Designing a helical binder for an iridovirus sulfhydryl oxidase

How does a small protein grip a surface that is mostly greasy, yet dotted with charges and exposed backbone? This site on a sulfhydryl oxidase from Iridoviridae poses that problem: its nonpolar side chains invite burial, while its polar groups need water or a partner. All structures and binding effects here come from computation, with nothing measured at the bench.

The target sequence is: MSVYSFEPAGFGPRLWFVLHTAAAAAPTVLTPADRAAWLALLRNLHVLIPCKTCRTNYIKKIAHIDVDNWLRTRDDLFDLTVRIHNSVNGALGKPQFCPRAAAKLYGNGTARGVAVRRSR

The 90-residue binder, which meets it with two helices, starts as: DKELAEFLIKIRKLMEQLIKFISQLRKQNKDELAAQIPKHFFDLAAMSLKKESKKSKEKYSPKEKVEDGQTFIIFYKNGKEIARFNLDPQ

This is the structural model for those sequences.
Amino acid sequence: MSVYSFEPAGFGPRLWFVLHTAAAAAPTVLTPADRAAWLALLRNLHVLIPCKTCRTNYIKKIAHIDVDNWLRTRDDLFDLTVRIHNSVNGALGKPQFCPRAAAKLYGNGTARGVAVRRSR
Amino acid sequence: DKELAEFLIKIRKLMEQLIKFISQLRKQNKDELAAQIPKHFFDLAAMSLKKESKKSKEKYSPKEKVEDGQTFIIFYKNGKEIARFNLDPQ
């Protein structure tokens, strides 16, 4: 029996935790090096998506987003990660994750980082 | 086999970027969050690796291991080490 699930309910919370937590930890203004690192991450992240349909949808979403335009500030970057998350949720028929709730959940990043994990 | 090697190369690239983000979290005194990212990342990679190797009932798992004062994340396939990544590069 597999310890891990290949379905969105299994891999999704882990994927989104990594993505949103990393984005919330970014510098307030991204340097060119920060932008390059984030572009590389976003364009290669699909290898961490075990669901074939989910992986294909992610690749399509990234191809249609002007990701360079979203990598100026931490706030823009964080909003981009929520936008990607909701594109995947929409394709799966799941409810939209409220951007304000997402920002509150991930925005503090200290002892409340434990609380962030608890919500998913 | 060739697909597995290519997959592991891409995982290594992603891990290198994630180590930078872990360092950023540690600089912000967010050590608990920093400790969770590699755990979730490697769970995801293990799931994807197992899916990519879908022809067998193989078991993939990550494990944190401290060797010589350095922390590694090690991937196992049916109990055999197939890759490792250093979380403390310098």
């Amino acid at each position: 029996m597999s310890v891990y699930s290949f379905e969105p309910a299994g891999f999704g919370p882990r994927l989104w935790f990594v993505l949103h937590t990393a984005a919330a930890a970014a510098p307030t203004v991204l340097t060119p090096a920060d932008r390059a690192a984030w572009l590389a991450l976003l364009r290669n992240l699909h290898v961490l998506i075990p669901c074939k349909t989910c992986r294909t949808n992610y690749i399509k979403k990234i191809a249609h987003i002007d990701v360079d335009n979203w990598l100026r500030t931490r706030d823009d970057l964080f909003d981009l990660t929520v936008r990607i998350h909701n594109s995947v949720n929409g394709a799966l028929g799941k409810p939209q994750f409220c951007p304000r709730a997402a920002a509150k959940l991930y925005g503090n990043g200290t002892a409340r980082g434990v609380a962030v994990r608890r919500s998913r | 086999d060739k697909e597995l090697a290519e997959f592991l190369i891409k995982i290594r690239k992603l891990m290198e970027q994630l180590i930078k983000f872990i360092s950023q979290l540690r600089k912000q005194n967010k050590d608990e969050l920093a400790a969770q990212i590699p755990k979730h990342f490697f769970d995801l990679a293990a799931m994807s690796l197992k899916k990519e190797s879908k022809k067998s009932k193989e078991k993939y798992s990550p494990k944190e291991k401290v060797e010589d004062g350095q922390t590694f994340i090690i991937f196992y396939k049916n109990g055999k080490e197939i890759a490792r990544f250093n979380l403390d590069p310098q």

Each candidate makes replacements in the binder and is compared with the parent sequence, the best design up to that point.

Binder Q24 grazes target D34 and its neighbors, while S48 hydrogen-bonds to the backbone of target V47. What does Q24H/S48G do? Predicted binding is reduced, and the parent stays. The pose shifts, H24 bonds to target D34, and G48 loses contact. Glycine may also loosen the second helix.

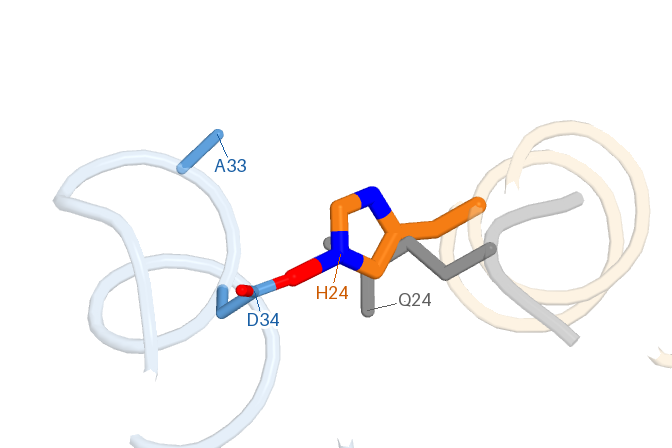
Q24H beside target A33 and D34, with the old binder overlaid on the new pose, the old side chain gray, the new orange and target residues blue. Each close-up shows one of several predicted models, with close polar atoms joined by dashes; the text follows the consensus of the predictions, so the two can differ.

Binder F7 rests on target V47, and Q28 bonds to the backbone of target A25. What follows from shortening both with F7V/Q28N? Predicted binding is unchanged, so the parent stands. Neither new residue keeps a lasting contact, suggesting that these attachments contribute little.

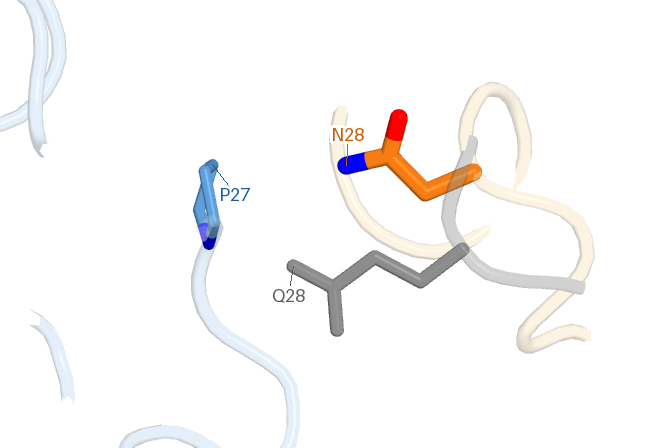
Q28N near target P27, with the old binder overlaid on the new pose.

Binder L25 lies against target T21 and A25, whereas E32 has no regular partner. How does L25A/E32F fare? It makes no difference to predicted binding and is set aside. The alanine only brushes target A25 and the phenylalanine finds no partner, though binder I37 gains contacts that may compensate.

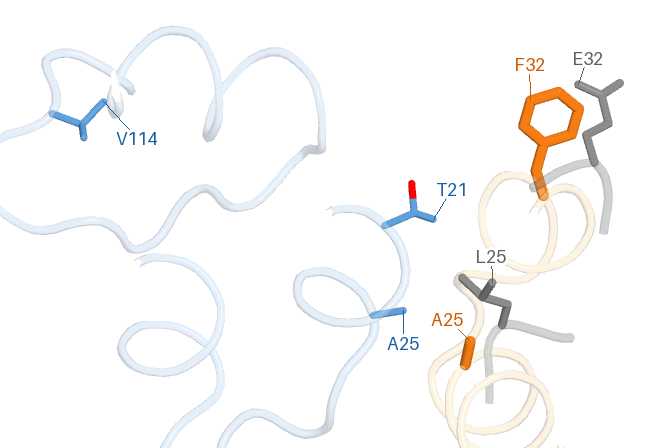
L25A/E32F with target T21, A25 and V114.

Binder M47 touches target Y4, F11 and R14, next to the backbone bond from binder S48. What about M47Y/S48R? Predicted binding stays level, and the parent is kept. Y47 meets target F6 and P50 instead, while R48 keeps the backbone bond but approaches target R55. Repulsion between the arginines could offset any gain.

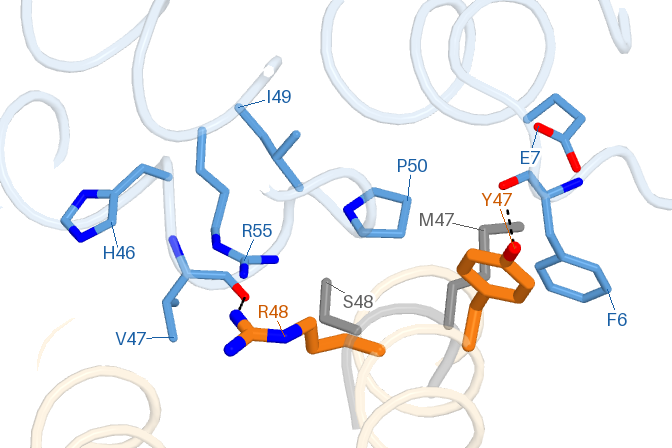
M47Y/S48R with target F6, V47, P50 and R55.

Binder K30, in the loop between the helices, skims target A24 and G109, and Q36 leans on target F17. What comes of K30I/Q36V? Predicted binding is far weaker, and the candidate is dropped. No reliable pose emerges to explain why, but both new residues branch near the backbone, which might strain the turn or the helix.

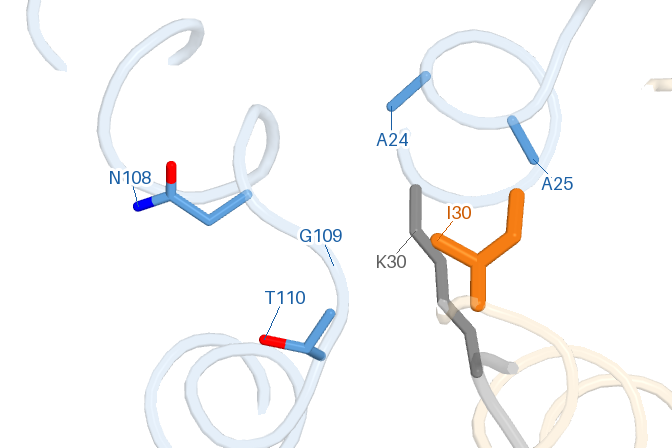
K30I near target A24 and G109, with the candidate overlaid on the parent's pose.

Binder F21 nestles against target A22, W38 and L41, and L33 against target F17, T21 and G113. Where does F21A/L33S lead? Predicted binding is about the same, leaving the parent in place. Most of those contacts fade and the pose shifts; the contacts do not explain the tolerance.

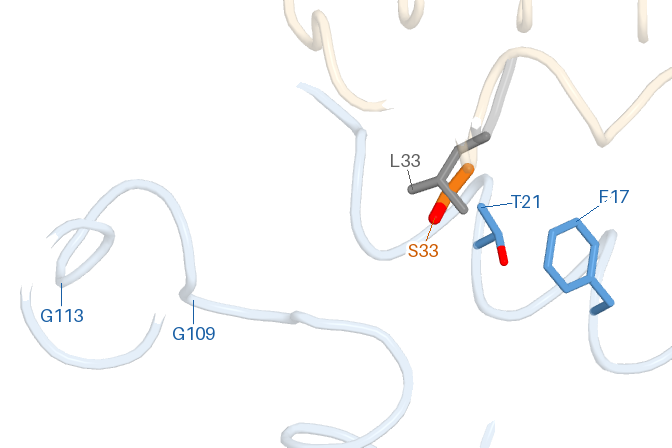
L33S with target F17, T21 and G113.

Take that same binder phenylalanine together with the lightly engaged K30. What does F21L/K30R change? Predicted binding again holds steady, and the parent continues. L21 retains only target W38, while R30 bonds to the backbone of target T110 and A111. An aromatic ring appears optional at binder position 21.

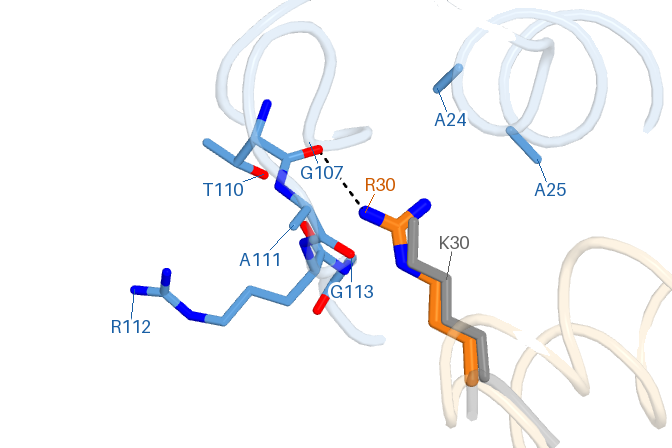
K30R with target T110, A111 and R112.

Binder Q17 just reaches target A37, and Q36 sits on target F17. What is the effect of Q17S/Q36E? Predicted binding is much stronger, and this becomes the parent sequence. S17 bonds to the backbone of target A37 and touches target L41, E36 stays on target F17, and binder K10 gains target N44 and H46. The small serine may let the first helix settle closer, while glutamate may suit the nearby arginines, but their shares cannot be separated.

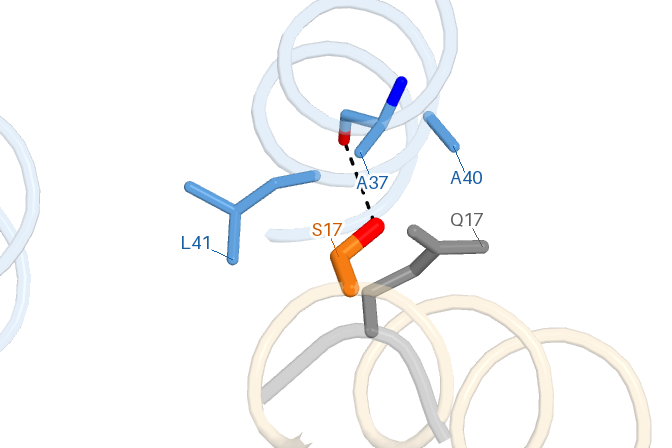
Q17S with target A37, A40 and L41.

Binder F7 still covers target V47, and L25 covers target T21 and A25. How does F7M/L25Y compare? It is expected to hurt badly and is discarded. M7 hardly reaches the valine, Y25 bonds to the backbone of target T21, and binder K10 loses its recent gains. Since smaller residues were tolerated at both positions in the earlier parent, the bulky tyrosine may be displacing the helix.

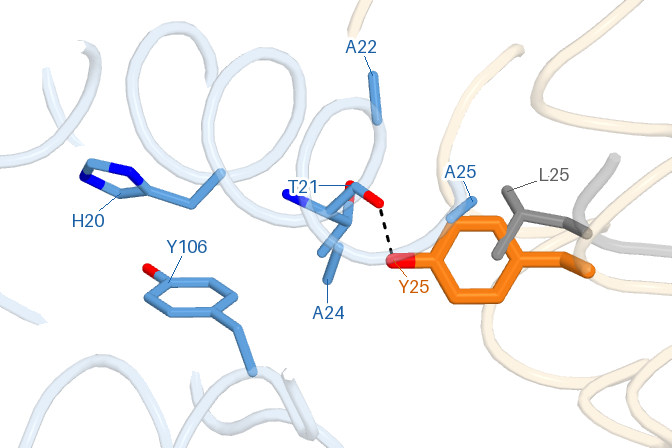
L25Y with target T21, A22 and A25.

Binder S48 offers its hydrogen bond to target V47, and K54 glances off target F6. What happens with S48I/K54E? Predicted binding is improved, and both replacements carry forward. I48 lies across target V47, L48, I49 and P50, and E54 settles against target F6. Covering that greasy stretch plausibly outweighs the lost bond, although the glutamate may contribute too.

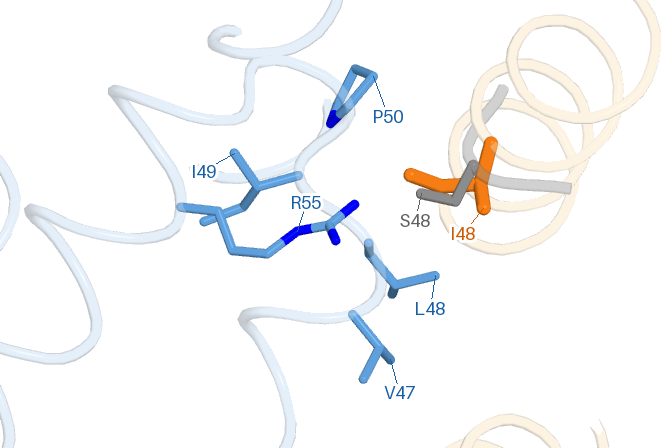
S48I with target V47, L48, I49 and P50.

Binder L33 now touches target F17, T21 and V116, and F41 touches target L48. What does L33F/F41W bring? Predicted binding is weaker, so the parent remains. F33 trades target F17 and V116 for G113 and A115, while W41 still reaches only target L48. The extra bulk seems to find no better fit.

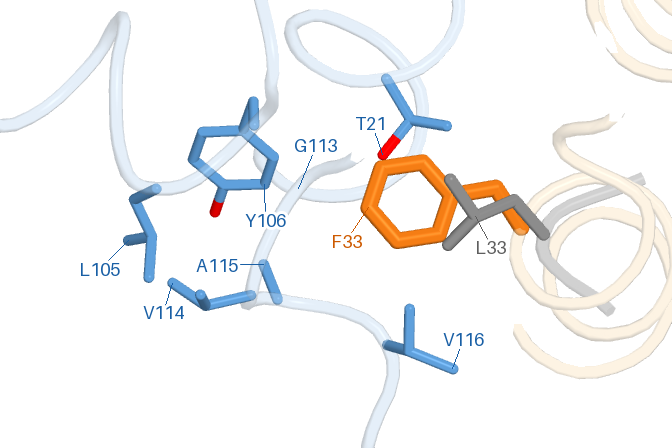
L33F with target T21, G113, A115 and V116.

Binder K30 currently has no fixed partner, while M47 spans target Y4, F6, F11 and R14. How does K30T/M47A turn out? Predicted binding is sharply reduced, with no trustworthy pose, and the candidate is rejected. Alanine probably leaves the aromatic cluster uncovered. Yet threonine branches like the isoleucine tried at position 30, so the loop could also be responsible.

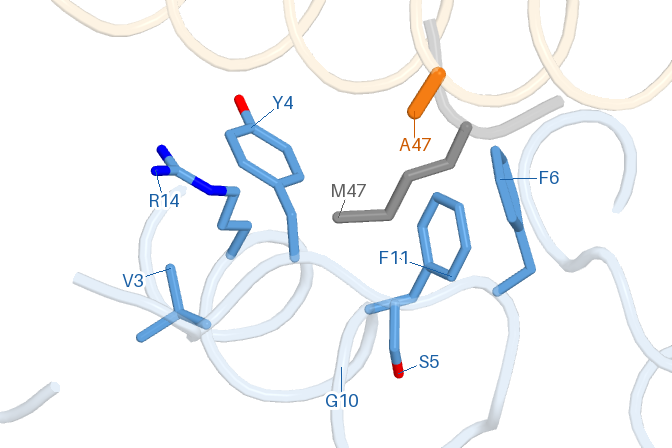
M47A with target Y4, F6, F11 and R14.

Binder L14 contacts target L41, N44, L45 and L48, and binder L44 contacts target F11, R14, L15 and L48. What results from L14M/L44A? Predicted binding is unchanged, as is the parent. Methionine keeps the leucine's partners, as a similar nonpolar chain might. A44 gives up most of its contact, and the lack of a penalty is unexplained.

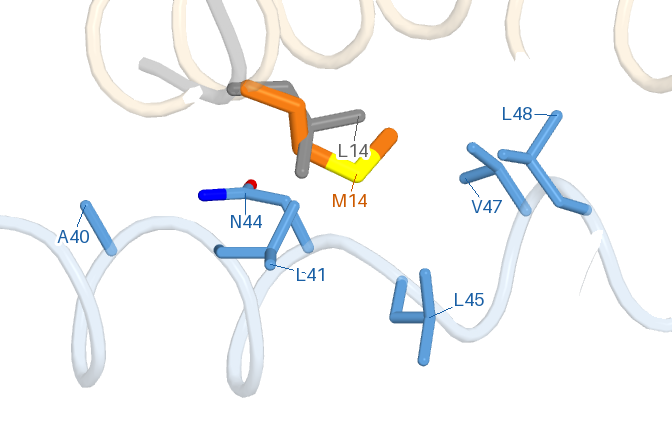
L14M with target L41, N44, L45 and L48.

Binder I37 sits against target F17, V18 and T21, and M47 against the aromatic cluster and target R14. What does reshaping them with I37L/M47I do? The pair is expected to help and enters the parent sequence. L37 keeps the same partners, I47 exchanges target R14 for P50, and binder K30, L33 and H40 gain contacts along the target's tail. Better fit or leucine's greater liking for helices could account for this.

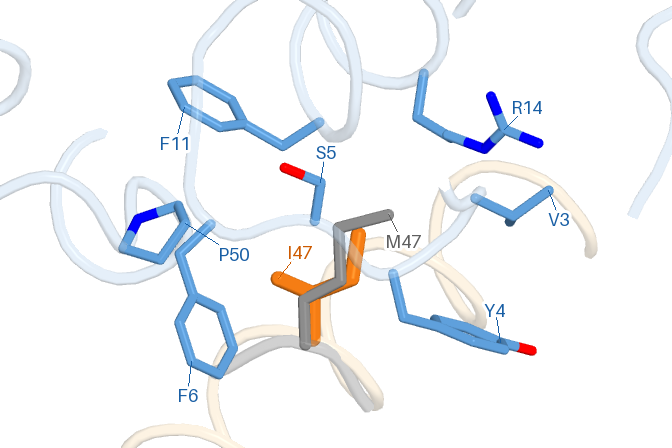
M47I with target Y4, F6, F11 and P50.

Binder A46 makes no consistent contact, and E54 rests on target F6. How does A46Y/E54D perform? Predicted binding is reduced, and the parent is retained. Y46 reaches target Y4, but the shorter D54 nearly loses target F6, and the new tail contacts vanish. Aspartate's reach or the tyrosine's bulk may be the cause.

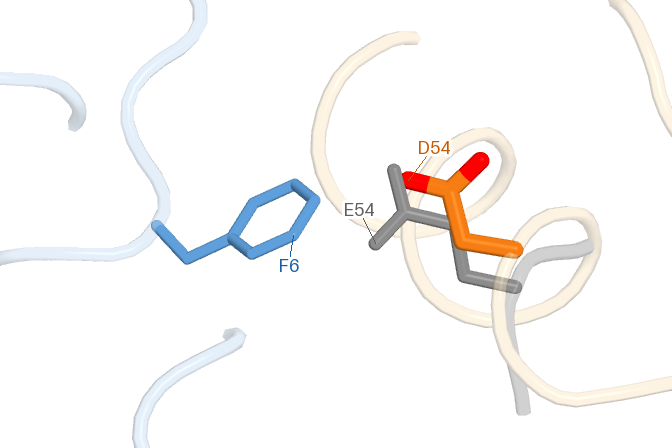
E54D beside target F6.

Binder K51 touches target F6 and P50 and bonds to the proline's backbone, while S56 stands clear. What about K51Q/S56Q? Predicted binding is unaffected, and neither is adopted. Q51 reproduces the lysine's contacts and Q56 remains unengaged, so a positive charge at 51 seems unnecessary.

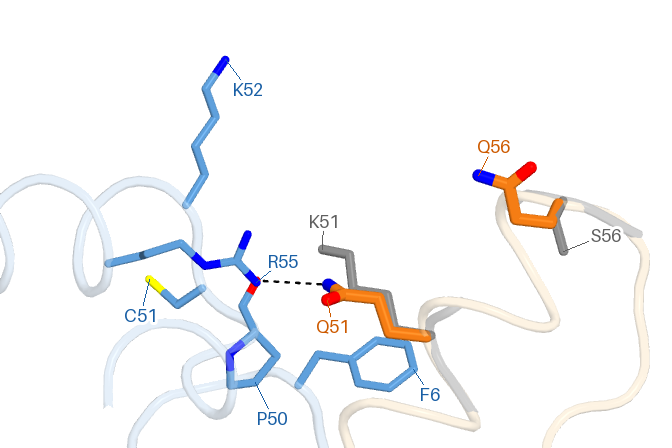
K51Q/S56Q with target F6, P50 and K52.

Binder H40 lies against target R14, F17 and R118, and K51 still holds target F6 and P50. What does H40K/K51Q yield? Predicted binding shows no real change, so the parent stays. Q51 again substitutes faithfully, and K40 keeps target R14 and F17 but loses R118, apparently a dispensable contact.

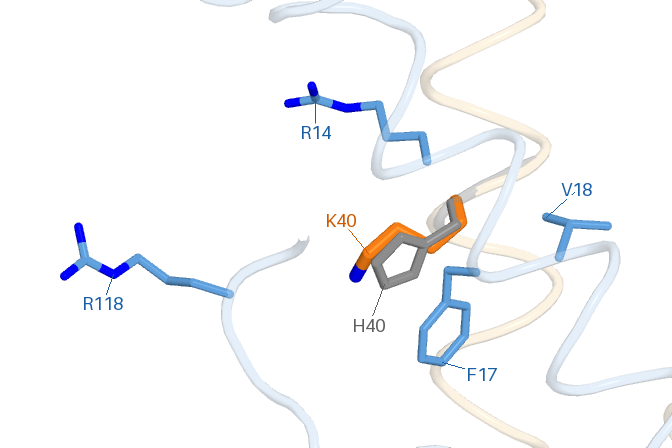
H40K with target R14, F17 and R118.

The best design combines Q17S/Q36E, S48I/K54E and I37L/M47I. Its interface is confidently modelled, and its predicted binding is far stronger than at the start.

Its sequence is: DKELAEFLIKIRKLMESLIKFISQLRKQNKDELAAELPKHFFDLAAIILKKESEKSKEKYSPKEKVEDGQTFIIFYKNGKEIARFNLDPQ

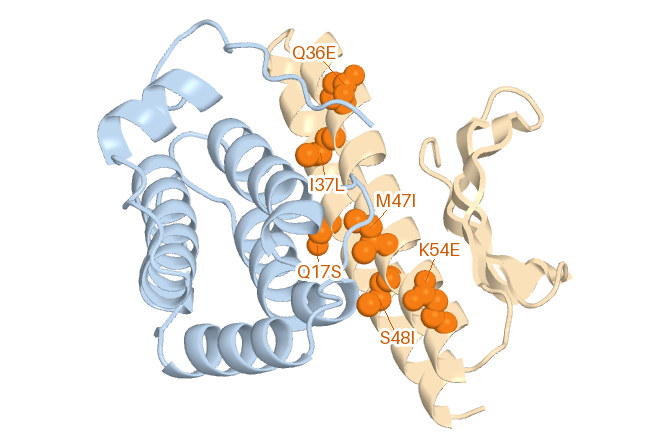
The final complex, with the target pale blue, the binder pale orange and side chains that differ from the start as orange spheres.

What, then, does this target want? The predictions favor medium-sized nonpolar side chains along the second helix: leucine at binder 37 against target F17, V18 and T21, isoleucine at 47 against target Y4, F6 and F11, and isoleucine at 48 against target L48 and P50. On the first helix, they favor leucine or methionine at 14 beside target L41 and L45, and a small serine at 17 bonding to the backbone of target A37. Glutamates suit binder 36 and 54, beside target F17 and F6. Binder K20, E32 and D43 add modelled salt bridges to target D34, R117 and R14, though their worth is untested.

The predictions argue against added aromatic bulk at binder 25, 33, 41 or 46, isoleucine or threonine at 30, valine at 36, very small residues at 47 or 48, and aspartate at 54. Because every replacement came with a partner, these preferences are inferences from pairs rather than verdicts on single residues.